Researcher: The target is a two-component system regulatory protein from Acidobacteriaceae, possibly one domain of it: MQDGERIKIGLLEFEPLRVAGLLSIFEAAPQYEVLATDMKDILANKSIDLVLFGLQPPESFERLARLRAERPSLRLIVVGSLRDDETIINAIAVGAKGYVENQATPEQLLQAIEVVLSGSIWAPRRVLSKFVDRMLHFSAKPVRRHTSQFTEREQQVLRLLVAARSNREIAETLGIEARTVKAYVKTLMAKVGVDNRVALSLHAASAALVEEEDEA

The starting minibinder is: QNYGYISEDNLIRFIIALPKAIKRMKKRGYSDEEIKALKDKAKEFFESPDLSDEAFEKLIEELKKI

The predicted pose of the binder on its target:
């Protein structure tokens, strides 16, 4: 272990009792420096390498998507008791690199962290299988790459959606208003044939991977 | 819970290789049932308790041979 260069892990959106339990788990893993934190600190503190994100029903992915968009190198593991596999798949599609159930053992949580830091996606096998299957289904419906299908602005918005940027973040990047970005997102959803932002992001990410294959 | 993982690089390799194999099978006149069997076999890989790098490389090699 190098002196003064521990891997920093943020705990976000957990209740205080859960934070205490999580901190106790890391006593056996001194290679990690664990910080209870909030969204403001995460966005300002570039030294945090990975965030454990507490997500409980009713779910909202807005904060997860914001973290993904503003901190694209930050690894995110969702910890929770999400209602169904589709909800977990959507969290991964937005940019989470792992999902760990509340009932997971300390050893499973620590392994998930190690695996995600090394560049892998960690999830229940049934969820991983369904996520792969969903990506393959999107690859069978090629996204239109022709500029005549999407305006230059629409293409810029689509690329930032694939990077899991929020409407506000897209607006800031493109120098336009957030309500204008919302209008572009609605147009893109209609053009792609999906009815929600998460499905749009999943479709676009899958098509980008397959599009490179088809052009070879 | 039975957890698994896959590197992002290997996920990309799989997403590219399987559709290409299916495309070749269709061109060569394989039946819908044979194509479904390949899809099912590949999908079962991610549900297997023995998900290893060696097993994954074997799967990719099989897909490329088709």
């Amino acid at each position: 272990m190098q002196d003064g260069e521990r891997i920093k892990i943020g705990l976000l959106e957990f209740e205080p009792l859960r934070v205490a339990g999580l901190l106790s788990i890391f006593e056996a893993a001194p290679q990690y420096e664990v910080l209870a934190t909030d969204m403001k600190d995460i966005l300002a503190n570039k030294s945090i390498d990975l965030v454990l994100f507490g997500l409980q029903p009713p779910e909202s992915f807005e904060r997860l998507a914001r973290l993904r968009a503003e901190r694209p190198s930050l690894r995110l593991i969702v910890v929770g008791s999400l209602r169904d596999d589709e909800t977990i798949i959507n969290a991964i599609a937005v940019g989470a690199k792992g999902y760990v159930e509340n009932q997971a053992t300390p050893e499973q949580l620590l392994q998930a962290i190690e695996v995600v830091l090394s560049g892998s996606i960690w999830a229940p096998r049934r969820v991983l299988s369904k996520f792969v299957d969903r990506m393959l289904h999107f690859s069978a419906k090629p996204v239109r790459r022709h500029t005549s299908q999407f305006t230059e602005r629409e293409q810029q918005v689509l690329r930032l959606l694939v990077a899991a940027r929020s409407n506000r973040e897209i607006a800031e990047t493109l120098g336009i208003e957030a309500r204008t970005v919302k209008a572009y997102v609605k147009t893109l959803m209609a053009k792609v044939g999906v009815d929600n932002r998460v499905a749009l992001s999943l479709h676009a990410a899958s098509a980008a991977l397959v599009e490179e294959e088809d052009e070879a | 819970q039975n957890y698994g993982y896959i590197s992002e690089d290997n996920l990309i390799r799989f997403i590219i290789a399987l559709p290409k194999a299916i495309k070749r099978m269709k061109k060569r006149g394989y039946s819908d049932e044979e194509i479904k069997a390949l899809k099912d076999k590949a999908k079962e890989f991610f549900e297997s308790p023995d998900l290893s790098d060696e097993a994954f490389e074997k799967l990719i090699e099989e897909l490329k041979k088709i």

How does it sit?

Modeller: All structures and binding outcomes here are predictions, with no measured affinities behind them. Residues cited up to number 66 are the binder's; higher numbers are the target's.

A short binder strand pairs with the backbone of target Ile121 and Ala123. On it, Tyr3 lies against Val100, Gln108, Trp122, Ala123 and Pro124 and hydrogen-bonds to the Glu101 backbone. In the first helix, Glu8 forms a salt bridge with Lys97, while nonpolar residues cover Phe131, Val132 and Leu136. The second helix rests around Ser129.

Researcher: With that as the reference, what about leucine in place of Tyr3, alanine in place of Gly4 and aspartate in place of Glu8?

Modeller: The trial ranks far worse, and no reliable pose emerges. It removes an aromatic ring, adds a methyl to the strand and shortens the salt-bridging acid; their effects cannot be separated.

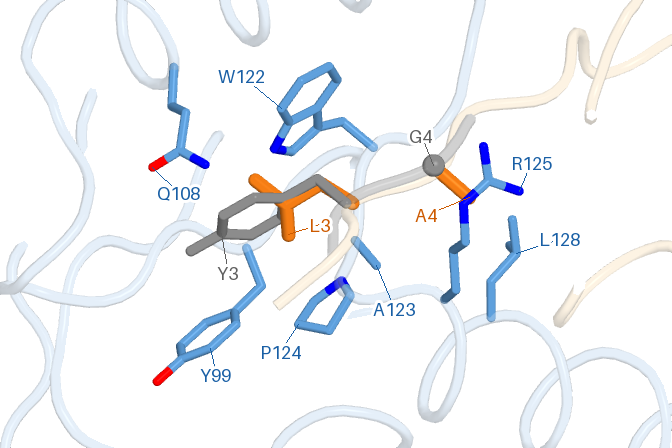
Leucine 3 and alanine 4, overlaid on the earlier pose near target Trp122 and Ala123, with old side chains gray, new ones orange and target residues blue. In every panel, a dashed line is a polar contact in that particular model; some don't hold up in repeat predictions, and the text doesn't count them.

Researcher: And lysine in place of Glu8, serine in place of Ile12 and arginine in place of Lys43?

Modeller: Predicted binding is weaker. Lys8 loses the Lys97 salt bridge, the Ile121 contact and the backbone bond to Gly119. Position 12 makes no lasting contact either way, and Arg43 still meets Asp133, so the charge reversal is the likeliest cause.

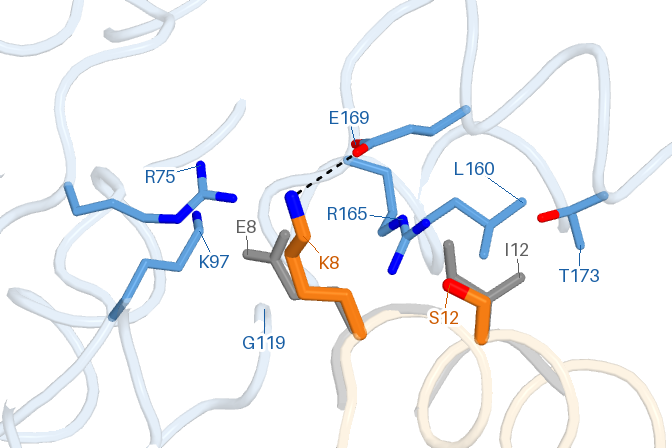
Lysine 8 and serine 12 with target Lys97 and Gly119, the old binder overlaid on the new pose.

Researcher: Phenylalanine in place of Tyr3, with valine in place of Tyr5?

Modeller: The calculation strongly disfavors the pair and cannot place the binder reliably. Phenylalanine lacks the hydrogen-bonding hydroxyl, and valine may be too short to cover Val115, Ser120 and Trp122 as Tyr5 does.

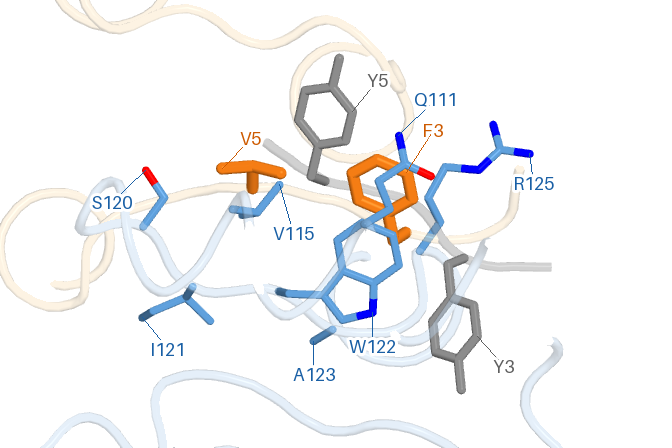
Phenylalanine 3 and valine 5 with target Val115, Ser120 and Trp122.

Researcher: What about valine in place of Gly4 and isoleucine in place of Lys20?

Modeller: Predicted binding is far weaker, with no dependable pose. Lys20 has no stable target contact, whereas Gly4 pairs with Ala123, suggesting that a side chain at position 4 disturbs the strand's fit.

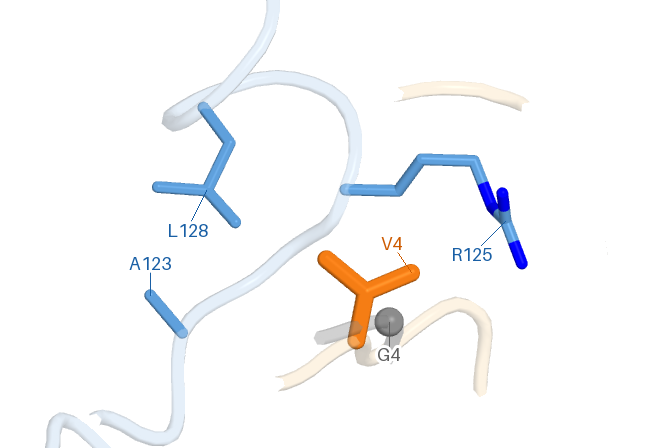
Valine 4 with target Ala123, Arg125 and Leu128.

Researcher: Serine in place of Gln1 and histidine in place of Tyr5?

Modeller: This ranks about the same. The terminal residue trades its bonds to Glu101, Gln108 and Arg126 for a backbone bond to Arg125. His5 loses Ser120 but retains Val115 and Trp122, so a smaller ring may suffice.

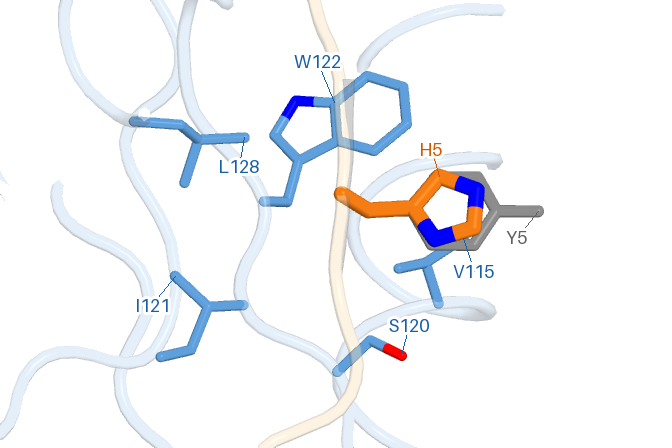
Histidine 5 with target Val115 and Trp122, the old binder overlaid on the new pose.

Researcher: How does tyrosine fare in place of both Leu11 and Lys43?

Modeller: Predicted binding is essentially unchanged. Tyr11 exchanges Phe131 for Ile121, Leu128, Val132 and Val198, and Tyr43 adds hydrogen bonds to Asp133. Gln1 and Asn2 lose hydrogen bonds, perhaps offsetting those gains.

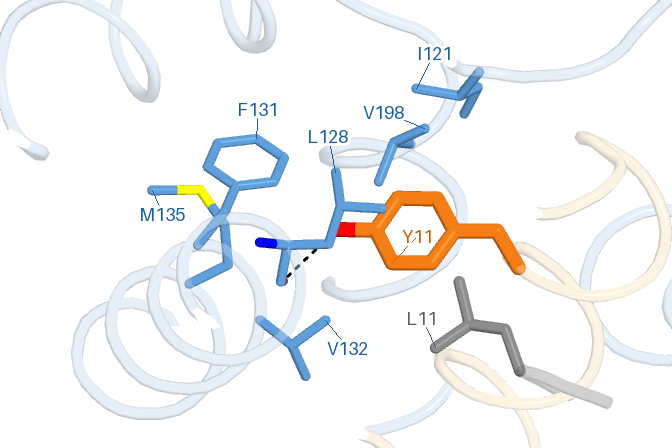
Tyrosine 11 with target Ile121, Leu128, Phe131 and Val132.

Researcher: Valine in place of Ile6 and histidine in place of Phe45?

Modeller: The pair is predicted to stabilize the complex and becomes the reference. Val6 keeps the strand's backbone bond to Ile121, and position 45, in the second helix, has no steady contact before or after. The contacts do not explain the gain.

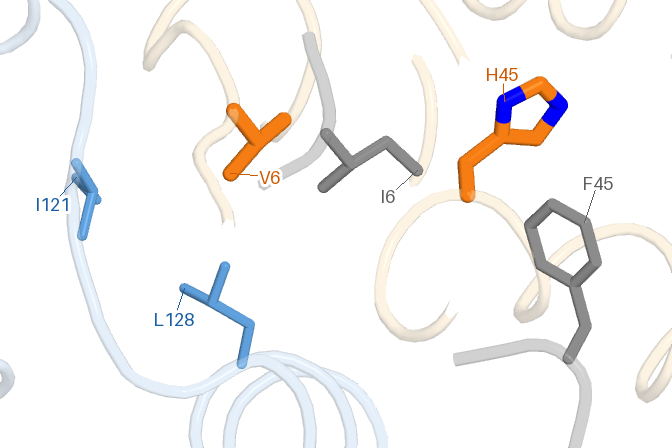
Valine 6 and histidine 45 with target Ile121 and Leu128.

Researcher: What about glutamine in place of Tyr3, with glutamate in place of both Leu18 and Lys20?

Modeller: That is predicted to diminish binding greatly, leaving the pose uncertain. Losing the tyrosine again may matter, as may putting a charge where Leu18 meets the nonpolar Leu136.

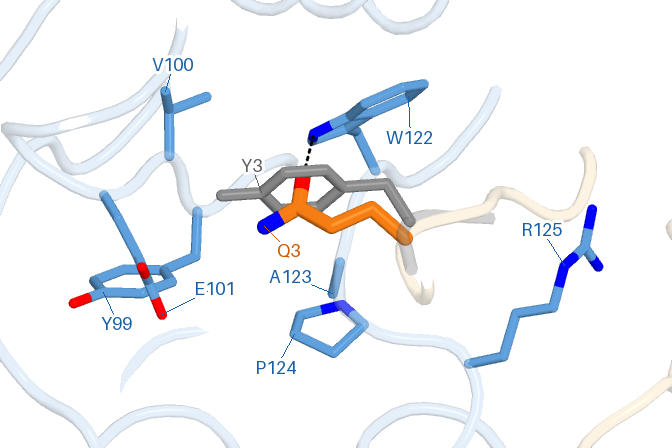
Glutamine 3 with target Val100, Glu101 and Trp122.

Researcher: Tyrosine in place of Phe14 and serine in place of Asp50?

Modeller: The ranking hardly moves. Either ring at position 14 rests on Val132, and loop position 50 finds no lasting partner, so the added hydroxyls seem to offer little.

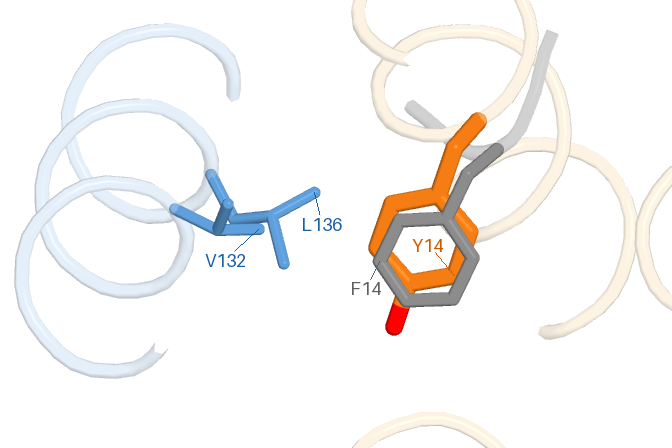
Tyrosine 14 with target Val132 and Leu136.

Researcher: And leucine in place of Pro19, with glycine in place of Pro49?

Modeller: Predicted binding is stronger, and both replacements join the reference. Leu19 keeps Leu136 and adds Ser139. Where Pro49 only grazes Arg125, Gly49 makes a backbone hydrogen bond. The first helix also gains contacts with Ala164 and Val198. Proline restricts the backbone and lacks an amide hydrogen, so its removal may let helix and loop settle, though neither replacement is tested alone.

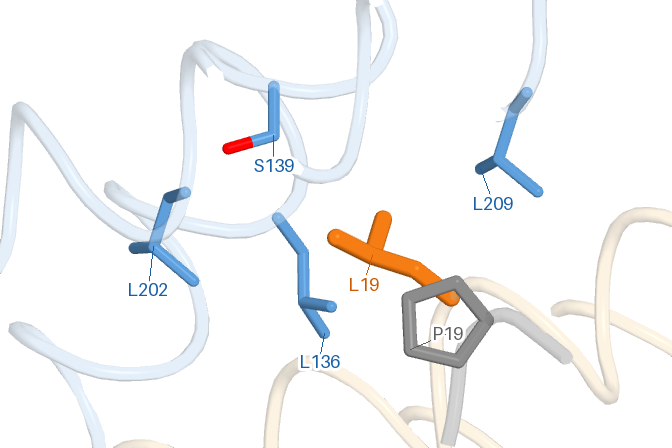
Leucine 19 with target Leu136, Ser139, Leu202 and Leu209.

Researcher: Leucine in place of both Asp9 and Ile15, plus valine in place of Ile66?

Modeller: The calculation favors this trial, making it the reference. Asp9 only brushes Ala164, whereas Leu9 lies against Ser166. Position 15 keeps Leu202 and shifts from Val132 and Met135 to Leu136, which Leu19 releases. Position 66 has no steady contact in either form. Better nonpolar fit along the first helix is a plausible reason.

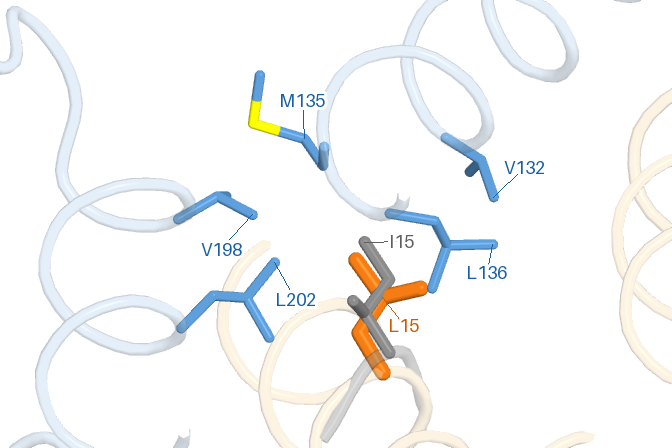
Leucine 15 with target Val132, Met135, Leu136 and Leu202.

Researcher: What about isoleucine in place of Gly4 and valine in place of Arg13?

Modeller: They are predicted to destabilize the complex severely. Position 13 still touches Ala164. Ile4 keeps the Ala123 bond and even adds Arg125 and Leu128, but Tyr3 loses Val100 and Gln108. Bulk at position 4 may unseat its neighbor.

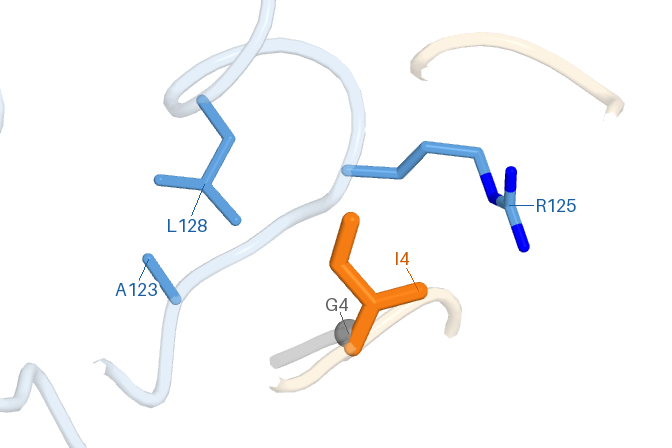
Isoleucine 4 with target Ala123, Arg125 and Leu128.

Researcher: Aspartate in place of Ser7 and histidine in place of Lys23?

Modeller: This ranks level with the reference. Strand position 7 only skims the target either way. In the first helix, His23 gives up lysine's Glu212 salt bridge and Leu209 backbone bond, but stays against Leu209 and hydrogen-bonds to Glu213, possibly compensating.

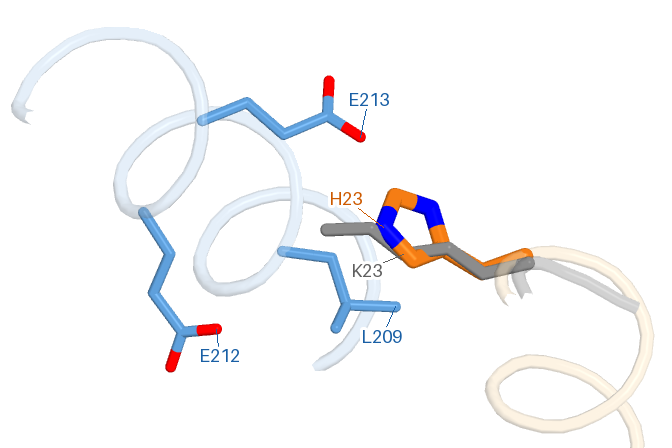
Histidine 23 with target Leu209, Glu212 and Glu213.

Researcher: Asparagine in place of Asp40 and valine in place of Ser48?

Modeller: Predicted binding stays about the same. Both second-helix positions remain peripheral: 40 has no persistent contact, and 48 only grazes Arg125.

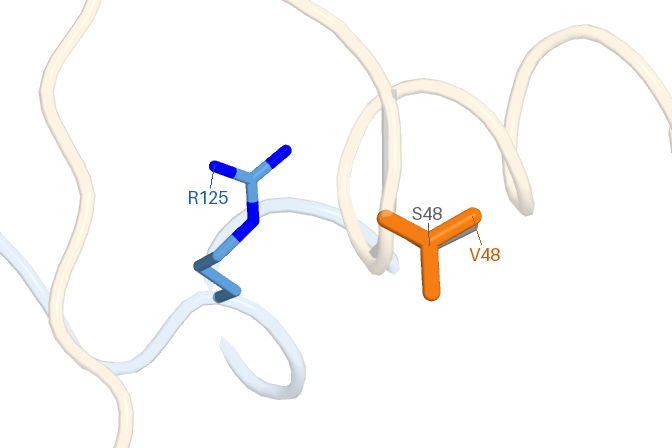
Valine 48 with target Arg125.

Researcher: And aspartate in place of Ser7, now with arginine in place of Lys20?

Modeller: The calculation shows no clear preference. Asp7 again skims Ser118 through Ser120. Lys20 rests on Leu209 in this reference, while Arg20 merely brushes Val162, suggesting that the Leu209 contact is dispensable for this residue.

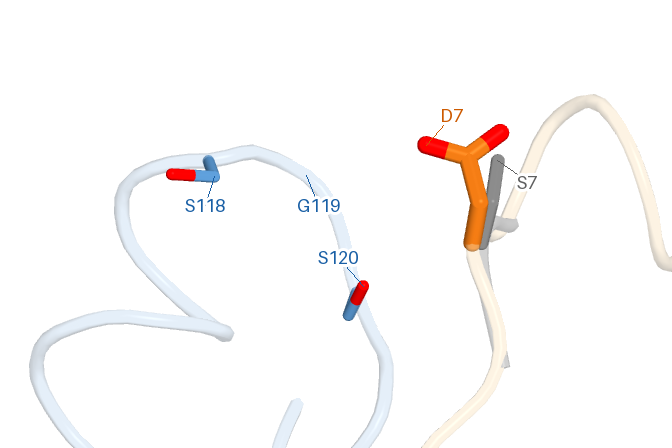
Aspartate 7 with target Ser118, Gly119 and Ser120.

Researcher: Which design ranks best overall?

Modeller: The one carrying Val6, Leu9, Leu15, Leu19, His45, Gly49 and Val66. It ranks far better than the start, with a confidently predicted interface: QNYGYVSELNLIRFLIALLKAIKRMKKRGYSDEEIKALKDKAKEHFESGDLSDEAFEKLIEELKKV

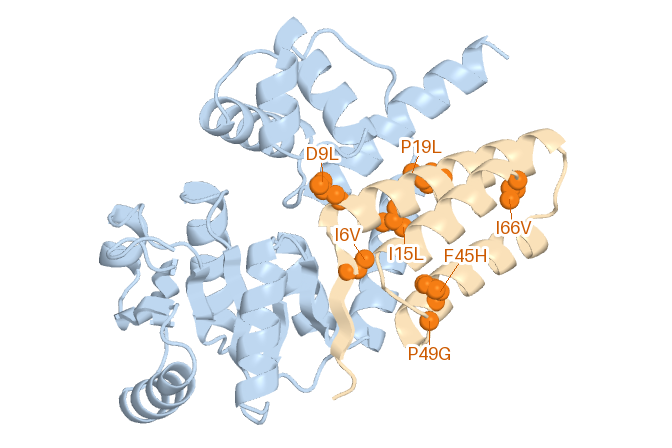
The whole final complex, with the target pale blue, the binder pale orange and side chains that differ from the start as orange spheres.

Researcher: What does this target want from a binder?

Modeller: The predictions favor a paired strand with tyrosine at 3, glycine at 4 and a ring at 5, followed by glutamate at 8 facing target Lys97. They favor a nonpolar face on the first helix: Leu11 on Phe131, Ile12 on Val198, Leu15 and Leu18 on Leu136, Ile16 on Ala205 and Leu19 on Leu209. Phe46 covers Leu128 and Val132, Lys23 and Lys43 meet target acids, and the Gly49 backbone reaches Arg125.

They argue against replacing Tyr3, enlarging Gly4 or reversing the charge at 8, and prefer the design without prolines at 19 and 49. Because replacements always come in groups, these assignments are inferences, and extra contacts alone do not ensure stronger predicted binding.